Scientist: What surface of the target does this binder cover?

Colleague: Mostly a face of beta strands, with aromatic and polar side chains, on a PEP-CTERM protein-sorting domain-containing protein from the Telluria group. The 75-residue minibinder lays its first two helices across it. All structures and mutation effects here are computed, not measured.

Scientist: The target's sequence is MQFFFIRSLALAALLGAGAAQAAVPYVATSAFTLQGYDNYPDSVVDVLADTGRSITLGLPTFAAEISAGRADSLQDPDSAAVLTSFSQALYEIRLNEGYRITGVKFGGTAQGMRLDGIGDVPGYAHNSLWLDYDIWHWDGDKGNVQVVNLEGQQQVGLASRPLAIDTQFSIYLSGFANMLAYGGYVYDPLGGEPTRSQSLADMNLRDVTLTFTVAAVPEPQTWTLMLAGLTALGAAAAGARKRA

The starting binder is MKRKPIPPKILLLFEAVEEVISLVLTSKGNDEKTFELKRKLYSLAKKMRKGDGEGKIDLYEVFTSLSEEVKKEIQ

Structure prediction before any mutation:
Amino acid sequence: MQFFFIRSLALAALLGAGAAQAAVPYVATSAFTLQGYDNYPDSVVDVLADTGRSITLGLPTFAAEISAGRADSLQDPDSAAVLTSFSQALYEIRLNEGYRITGVKFGGTAQGMRLDGIGDVPGYAHNSLWLDYDIWHWDGDKGNVQVVNLEGQQQVGLASRPLAIDTQFSIYLSGFANMLAYGGYVYDPLGGEPTRSQSLADMNLRDVTLTFTVAAVPEPQTWTLMLAGLTALGAAAAGARKRA
Amino acid sequence: MKRKPIPPKILLLFEAVEEVISLVLTSKGNDEKTFELKRKLYSLAKKMRKGDGEGKIDLYEVFTSLSEEVKKEIQ
Repeated sequence: MQFFFIRSLALAALLGAGAAQAAVPYVATSAFTLQGYDNYPDSVVDVLADTGRSITLGLPTFAAEISAGRADSLQDPDSAAVLTSFSQALYEIRLNEGYRITGVKFGGTAQGMRLDGIGDVPGYAHNSLWLDYDIWHWDGDKGNVQVVNLEGQQQVGLASRPLAIDTQFSIYLSGFANMLAYGGYVYDPLGGEPTRSQSLADMNLRDVTLTFTVAAVPEPQTWTLMLAGLTALGAAAAGARKRA
Repeated sequence: MKRKPIPPKILLLFEAVEEVISLVLTSKGNDEKTFELKRKLYSLAKKMRKGDGEGKIDLYEVFTSLSEEVKKEIQ
């Protein structure tokens, strides 16, 4: 039985094909470097701002994956469409010497539509959006938020508790849009076939950002030099007070 | 005297998807199992979006089974 050999060959072929398709995202900022993973094709990252104390990253592919469909009851033979969109991203963060992460924010602008079909039995349209972050570190954090039955535009966001992360960590992001469109019916008073009406549901997400707040942490040698300087100033001040 | 023709399983599929998303996203650990479950959700969501050959009944059974698996993991 050569099952292991056949399985190993198939895995090597899959890895080879994956390695040829795309380079992992990589960005360098004032406080950290960020690197994606090659098994996460939706991990495109843009550096939108870097003030030295706050770094804002844009996630256009994450937004696009959430926004890729709508539930339309007329496109379903049972007049009941259900659709789910999902996006995810995984990044490794390596802090530059002398920096720490003090907070993380994740969010964007949601835009939803619901159209309930009219009729003797009205239709129903439902949408929801979940966003989630998960910081993989001993002192990490996780959070999620849900928006339900959105009609129009809403800011949707998450913020971590205060953090003090000064070593490398990973952050996993996910989002789900779930949509139901159940058509309405108008009954024929003479007992014929009912007429169907359209229900629609969508959920779109734009301007998705991941924002890190950071602080500089002085080096131990810096503290020693500052203490030596304070000691020297103290000695000079004591010497200046001496009388002739 | 006709009733709304929507099959109950379609509504249950929507509810099952909501339940799995909620269970996975509110689970405590940040472990390999939770991460694997999120990847399974990604694959299923892509199948639903593309309208792949799996029927709504098959998807309901998949999401229900996944919900039970997640409940066992988070106890």

Can the binder variant Ser22→Asn + Gly29→Ile + Tyr42→Val + Lys56→Arg out-bind that starting design?

Colleague: Yes, it is predicted to, and it becomes the incumbent, the best design so far. In helix 1, Asn22 keeps serine's packing on target Trp130, and its amide adds hydrogen bonds to that residue and target Gln146. In helix 2, Val42 retains contact with target Phe86 and Gln88 and adds Phe176. Arg56 preserves the salt bridge to target Asp76, while loop residue 29 still only grazes the target. No single mutation can take the credit.

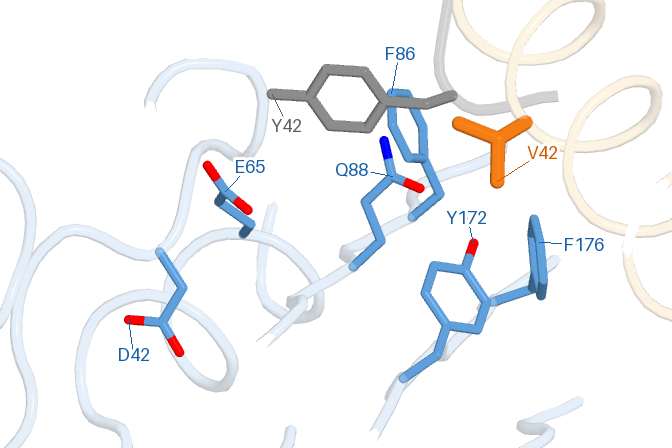
Tyr42→Val near target Phe86, Gln88 and Phe176, with the old side chain gray, the new one orange and target residues blue. Only one of the repeated predictions is pictured each time, with dashes for its possible hydrogen bonds; the text goes by what most predictions agree on, which may be fewer bonds.

Scientist: What happens to binding with Phe14→Leu + Ile21→Tyr + Thr26→His + Lys38→Arg?

Colleague: Predicted binding drops sharply, with no reliable placement of the binder. Phe14 had packed against target Val82, His126, Asn178, Met179 and Leu180, a patch leucine may fill poorly. Ile21 lay on target Trp130 and Phe176, and Lys38 paired with target Asp132 and Asp134, so several anchors change together.

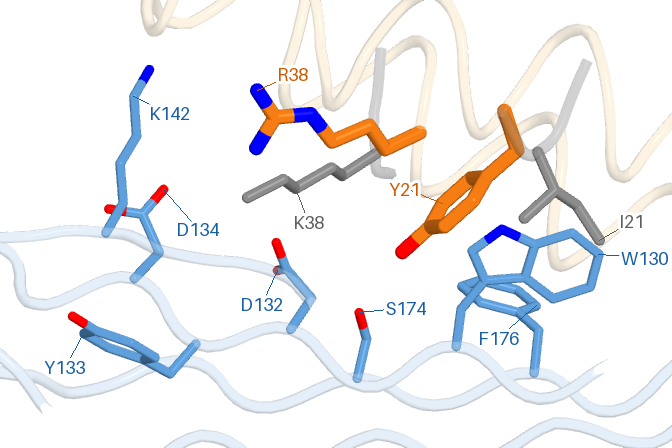
Lys38→Arg and Ile21→Tyr, overlaid on the earlier pose, near target Trp130, Asp132, Asp134 and Phe176.

Scientist: Is Val17→Asn + Ile29→Asp a poorer binder than the incumbent?

Colleague: Yes, far poorer in the prediction, and its position is uncertain. Val17 packed on target Asn178, and Ile29 brushed target Lys142. Burying a polar amide at 17 may be costly.

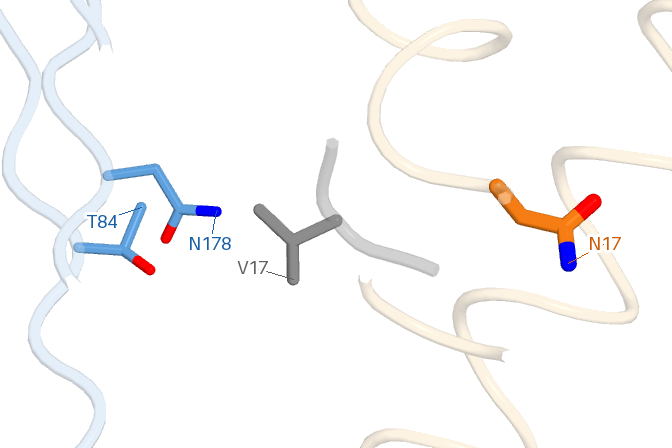
Val17→Asn, overlaid on the earlier pose, near target Thr84 and Asn178.

Scientist: Is Asn22→Val + Met48→Tyr expected to increase affinity?

Colleague: No, a large decrease is expected, with no dependable docking. Valine cannot make Asn22's side-chain hydrogen bonds, and a rigid ring may not fit where flexible Met48 met target Thr84.

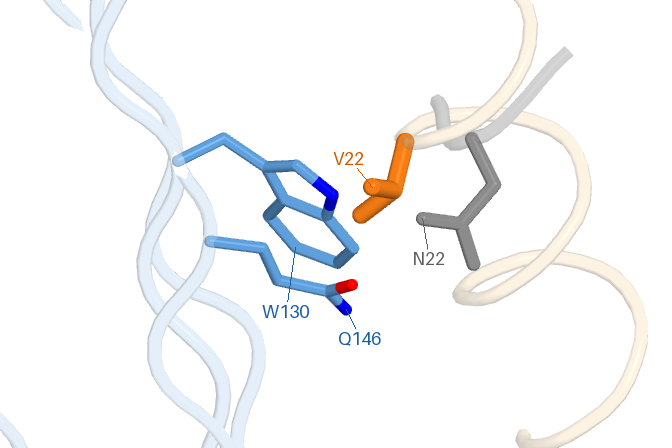
Asn22→Val, overlaid on the earlier pose, near target Trp130 and Gln146.

Scientist: Can Val17→Thr + Glu18→Asn + Ile21→Tyr + Leu41→Val beat the incumbent?

Colleague: No, it is predicted to fall short. Tyr21 keeps the aromatic contacts and adds a hydrogen bond to target Ser174, but the shorter Val41 loses target Phe176. Thr17 shifts from target Asn178 to Phe176, and Asn18 bonds to target Asn178 but no longer Ser128. Lost packing may outweigh the new bond.

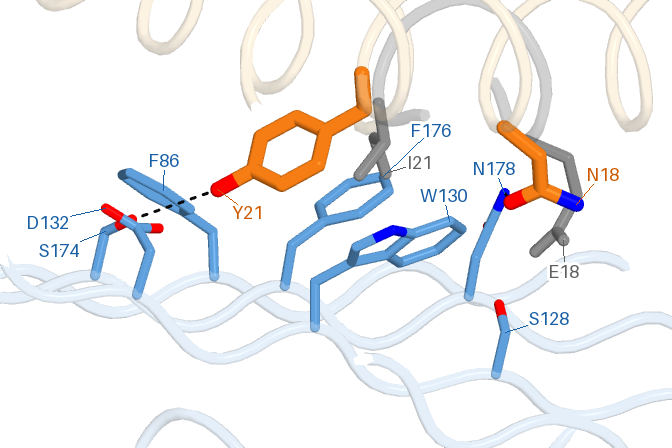
Ile21→Tyr and Glu18→Asn near target Ser128, Trp130, Ser174, Phe176 and Asn178.

Scientist: How does binding respond to Ile29→Met + Val42→Gln?

Colleague: It decreases in the model. Gln42 gains a hydrogen bond to target Gln88 but gives up target Phe176, and Met29 makes no lasting contact. Binder Lys38 also loses its salt bridge to target Asp134. This aromatic patch may prefer a compact, nonpolar partner.

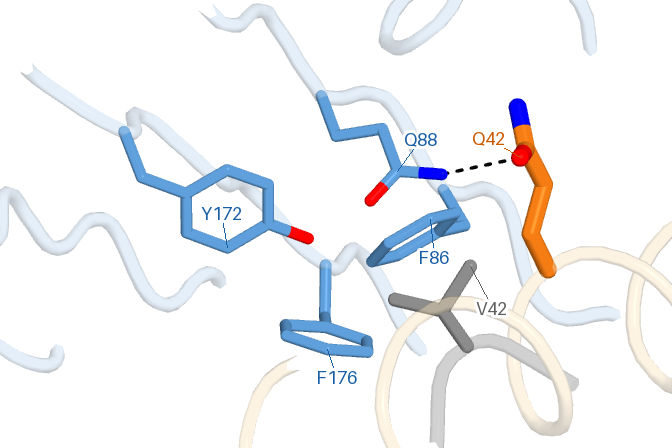
Val42→Gln near target Phe86, Gln88 and Phe176.

Scientist: Does Pro5→Phe + Arg49→Met make a poorer binder?

Colleague: Yes, a much poorer one is predicted, without a settled pose. These loop residues had rested on target Tyr185 and Phe86, respectively. Losing proline's rigidity or arginine's charge could matter.

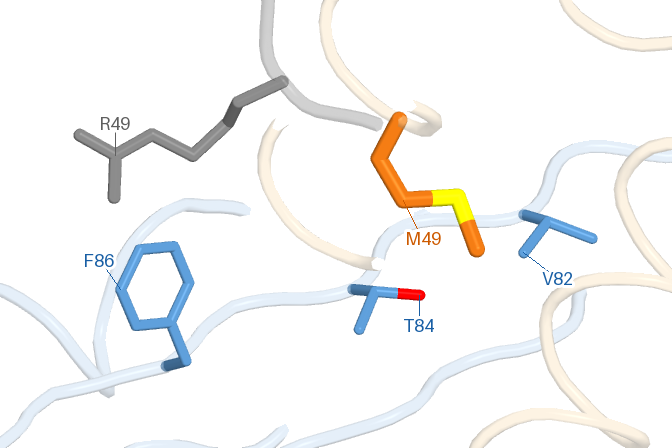
Arg49→Met, overlaid on the earlier pose, near target Thr84 and Phe86.

Scientist: Should Lys4→Arg + Ile10→Val + Glu18→Lys + Leu41→Pro raise affinity?

Colleague: No, a steep fall is expected, and no convincing complex forms. Lys4 made only glancing contact, and Ile10 packed on target Ala80 and Val82. The likelier culprits are Lys18, which cannot accept hydrogen bonds as glutamate did, and Pro41, which could disrupt helix 2.

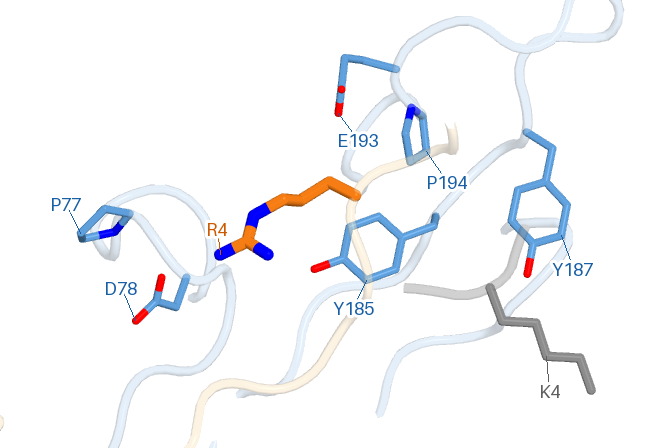
Lys4→Arg, overlaid on the earlier pose, near target Asp78, Tyr185 and Tyr187.

Scientist: Can Arg3→Tyr + Pro5→Trp + Pro7→Trp + Leu11→Ala out-bind the incumbent?

Colleague: No, it falls far short in the prediction, with no trustworthy pose. The binder's N-terminal loop ran along target Tyr182, Tyr185 and Tyr187, and three bulky rings may distort it. Alanine also removes most of the side chain that met target Leu180 and Tyr182.

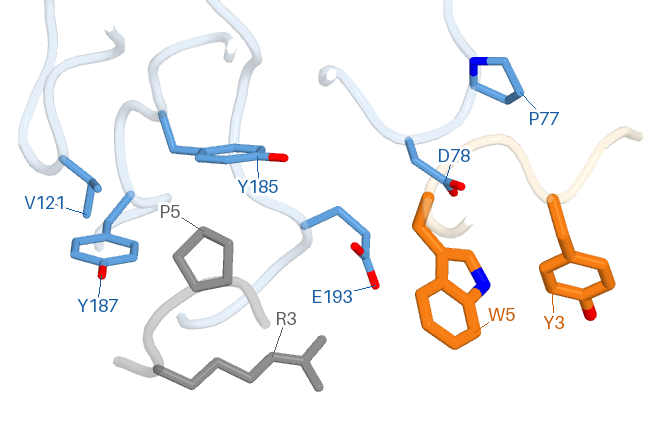
Pro5→Trp and Arg3→Tyr, overlaid on the earlier pose, near target Val121, Tyr185 and Tyr187.

Scientist: What does Arg3→Asp + Arg49→Thr do to binding?

Colleague: Predicted binding decreases. Residue 3 loses its backbone hydrogen bond to target Tyr187, while Thr49 trades packing on target Phe86 for a bond to target Thr84's backbone. Binder Asn22 also leaves target Trp130, suggesting that the effect spreads.

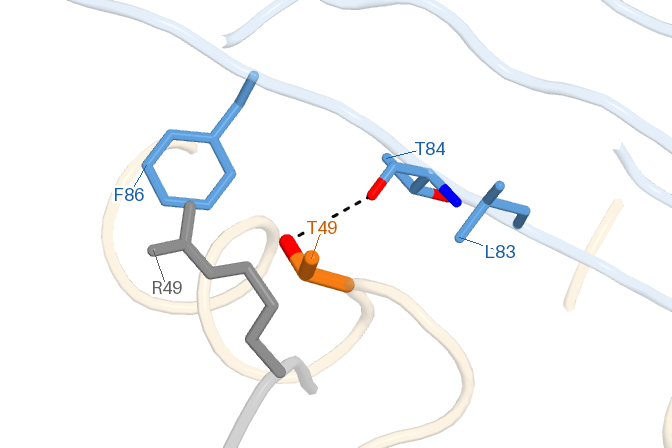
Arg49→Thr near target Leu83, Thr84 and Phe86.

Scientist: Is Phe14→His + Glu18→Met a weaker binder?

Colleague: Yes, much weaker as modelled, and it cannot be placed with confidence. Histidine puts a smaller, polar ring in Phe14's patch, while methionine gives up Glu18's hydrogen bonds to target Ser128 and Asn178. Either could be responsible.

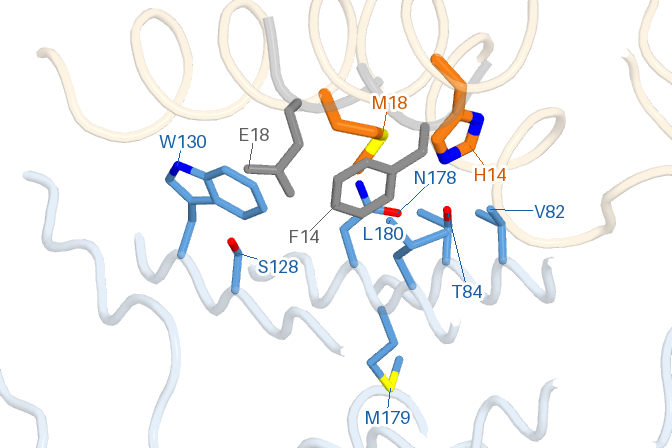
Phe14→His and Glu18→Met, overlaid on the earlier pose, near target Val82, Ser128, Asn178 and Leu180.

Scientist: Is Ile10→Thr + Val62→Ala expected to improve affinity?

Colleague: Yes, a large increase is expected, making this the new incumbent. Thr10 packs on target Ala80 and Val82 as isoleucine did, and residue 62, in helix 3, has no stable target contact either way. Binder Glu18 gains a hydrogen bond to target His126, but the contacts hardly explain so large a gain.

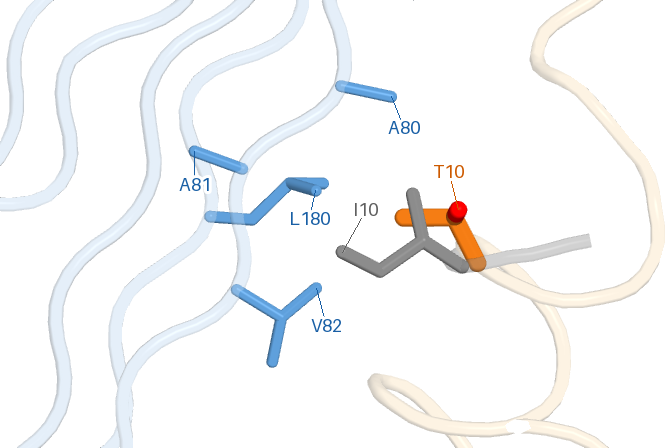
Ile10→Thr near target Ala80, Val82 and Leu180.

Scientist: Can Glu18→Arg + Leu41→Tyr do better still?

Colleague: No, it is predicted to bind far worse, and its pose is unresolved. Arginine reverses the charge facing target His126, Ser128 and Asn178, and tyrosine may crowd the spot where Leu41 met target Phe176.

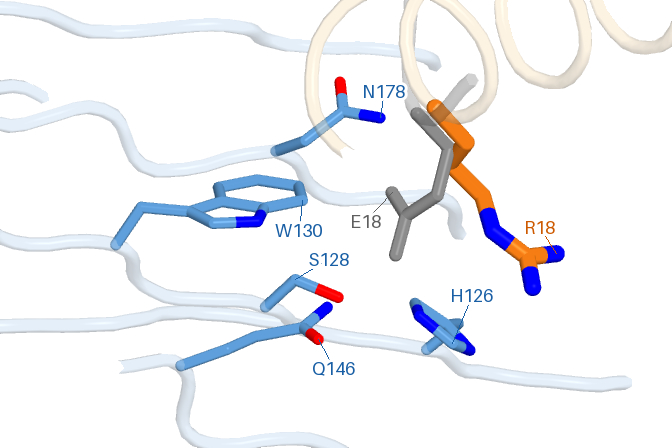
Glu18→Arg, overlaid on the earlier pose, near target His126, Ser128 and Asn178.

Scientist: What happens with Lys4→Glu + Ile6→Lys + Thr10→Ile + Phe14→Tyr?

Colleague: Predicted binding stays about level, so the incumbent stands. Tyr14 covers the same five target residues as phenylalanine, suggesting that either ring serves. Glu4 keeps contact with target Val121, and Lys6 just skims target Tyr182. Restoring Ile10 leaves its partners unchanged and cautions against crediting threonine alone for the earlier gain.

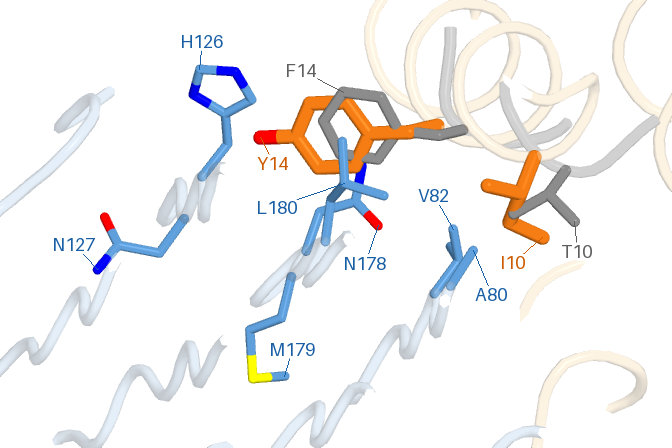
Phe14→Tyr and Thr10→Ile near target Ala80, Val82, His126, Asn178 and Leu180.

Scientist: Is Asn22→Ser + Lys46→Arg a poorer binder?

Colleague: No, it is predicted to be roughly equivalent, and it is not kept. Ser22 loses the hydrogen bond to target Trp130 but still packs there, so that bond seems dispensable. Arg46 rests on target Phe86 as lysine did.

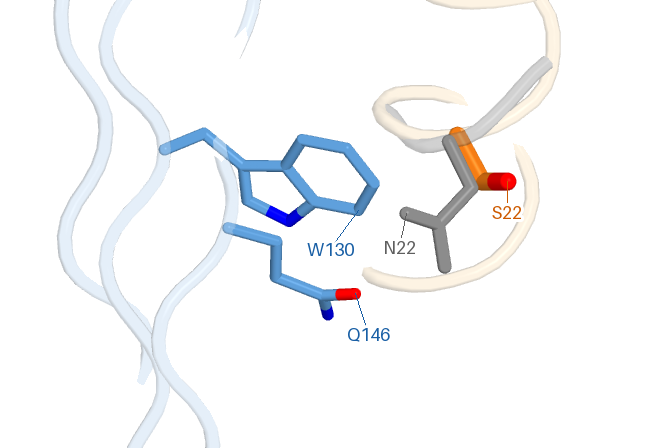
Asn22→Ser near target Trp130 and Gln146.

Scientist: Should Arg39→Leu + Glu61→Lys increase affinity?

Colleague: Yes, an increase is expected, and this becomes the incumbent. In helix 2, Leu39 replaces a hydrogen bond to target Tyr40 with packing, which plausibly suits that ring. Residue 61 has no persistent target contact before or after, though its charge reversal could contribute.

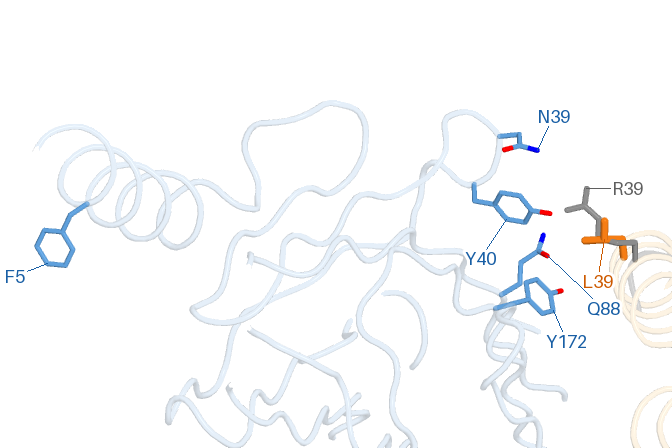
Arg39→Leu near target Tyr40, Gln88 and Tyr172.

Scientist: Can Ile6→Lys + Glu18→Asn out-bind the incumbent?

Colleague: No, the prediction is about a tie, so neither mutation is kept. Lys6 loses isoleucine's packing on target Tyr182. Asn18 drops the bond to target Ser128 but keeps target Asn178 and Trp130, so a negative charge seems unnecessary there.

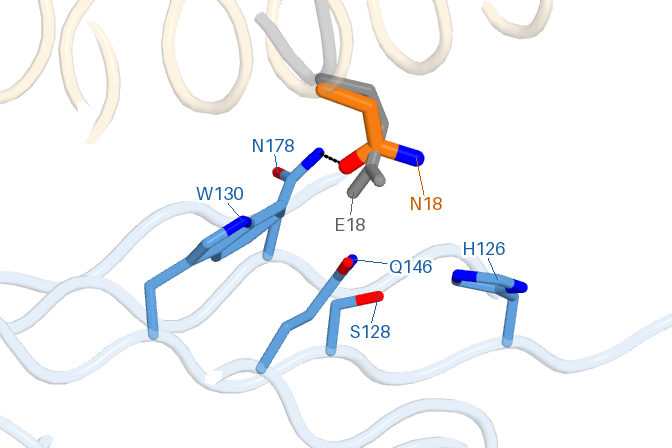
Glu18→Asn near target Ser128, Trp130 and Asn178.

Scientist: Which design is best overall?

Colleague: The one carrying Ser22→Asn + Gly29→Ile + Tyr42→Val + Lys56→Arg, then Ile10→Thr + Val62→Ala, then Arg39→Leu + Glu61→Lys. It is predicted to bind far better than the start, with a confidently modelled interface.

Its sequence is MKRKPIPPKTLLLFEAVEEVINLVLTSKINDEKTFELKLKLVSLAKKMRKGDGEGRIDLYKAFTSLSEEVKKEIQ

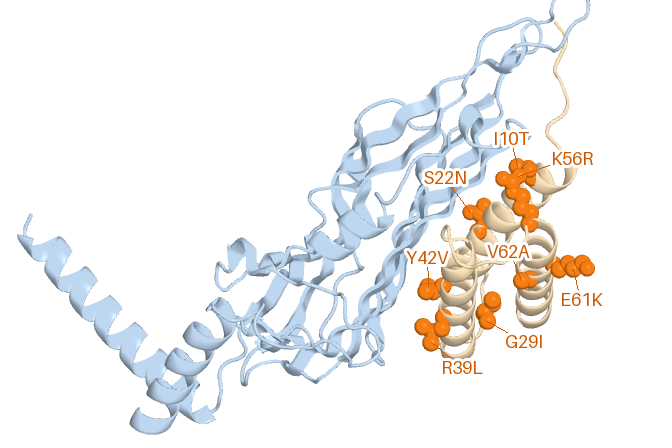
The final complex, with the target pale blue, the binder pale orange and side chains that differ from the start as orange spheres.

Scientist: So what does this target want from a binder?

Colleague: The predictions favor phenylalanine or tyrosine at binder position 14, and a hydrogen-bond acceptor such as glutamate or asparagine at 18, facing target Asn178. They favor nonpolar packing from binder Val17, Ile21, Leu25, Leu41 and Val42 around target Trp130, Phe176 and Asn178, with a small polar residue at 22 and Leu39 against target Tyr40. The best design also pairs binder Lys38 with target Asp132 and Asp134, binder Asp31 with target Lys142, and binder Arg56 with target Asp76.

Variants fare worse with positive charge or methionine at 18, leucine or histidine at 14, polar residues at 17, bulky rings in the N-terminal loop, or replacements for Leu41 or Arg49. Those mutations all come in combinations, so each warning is an inference.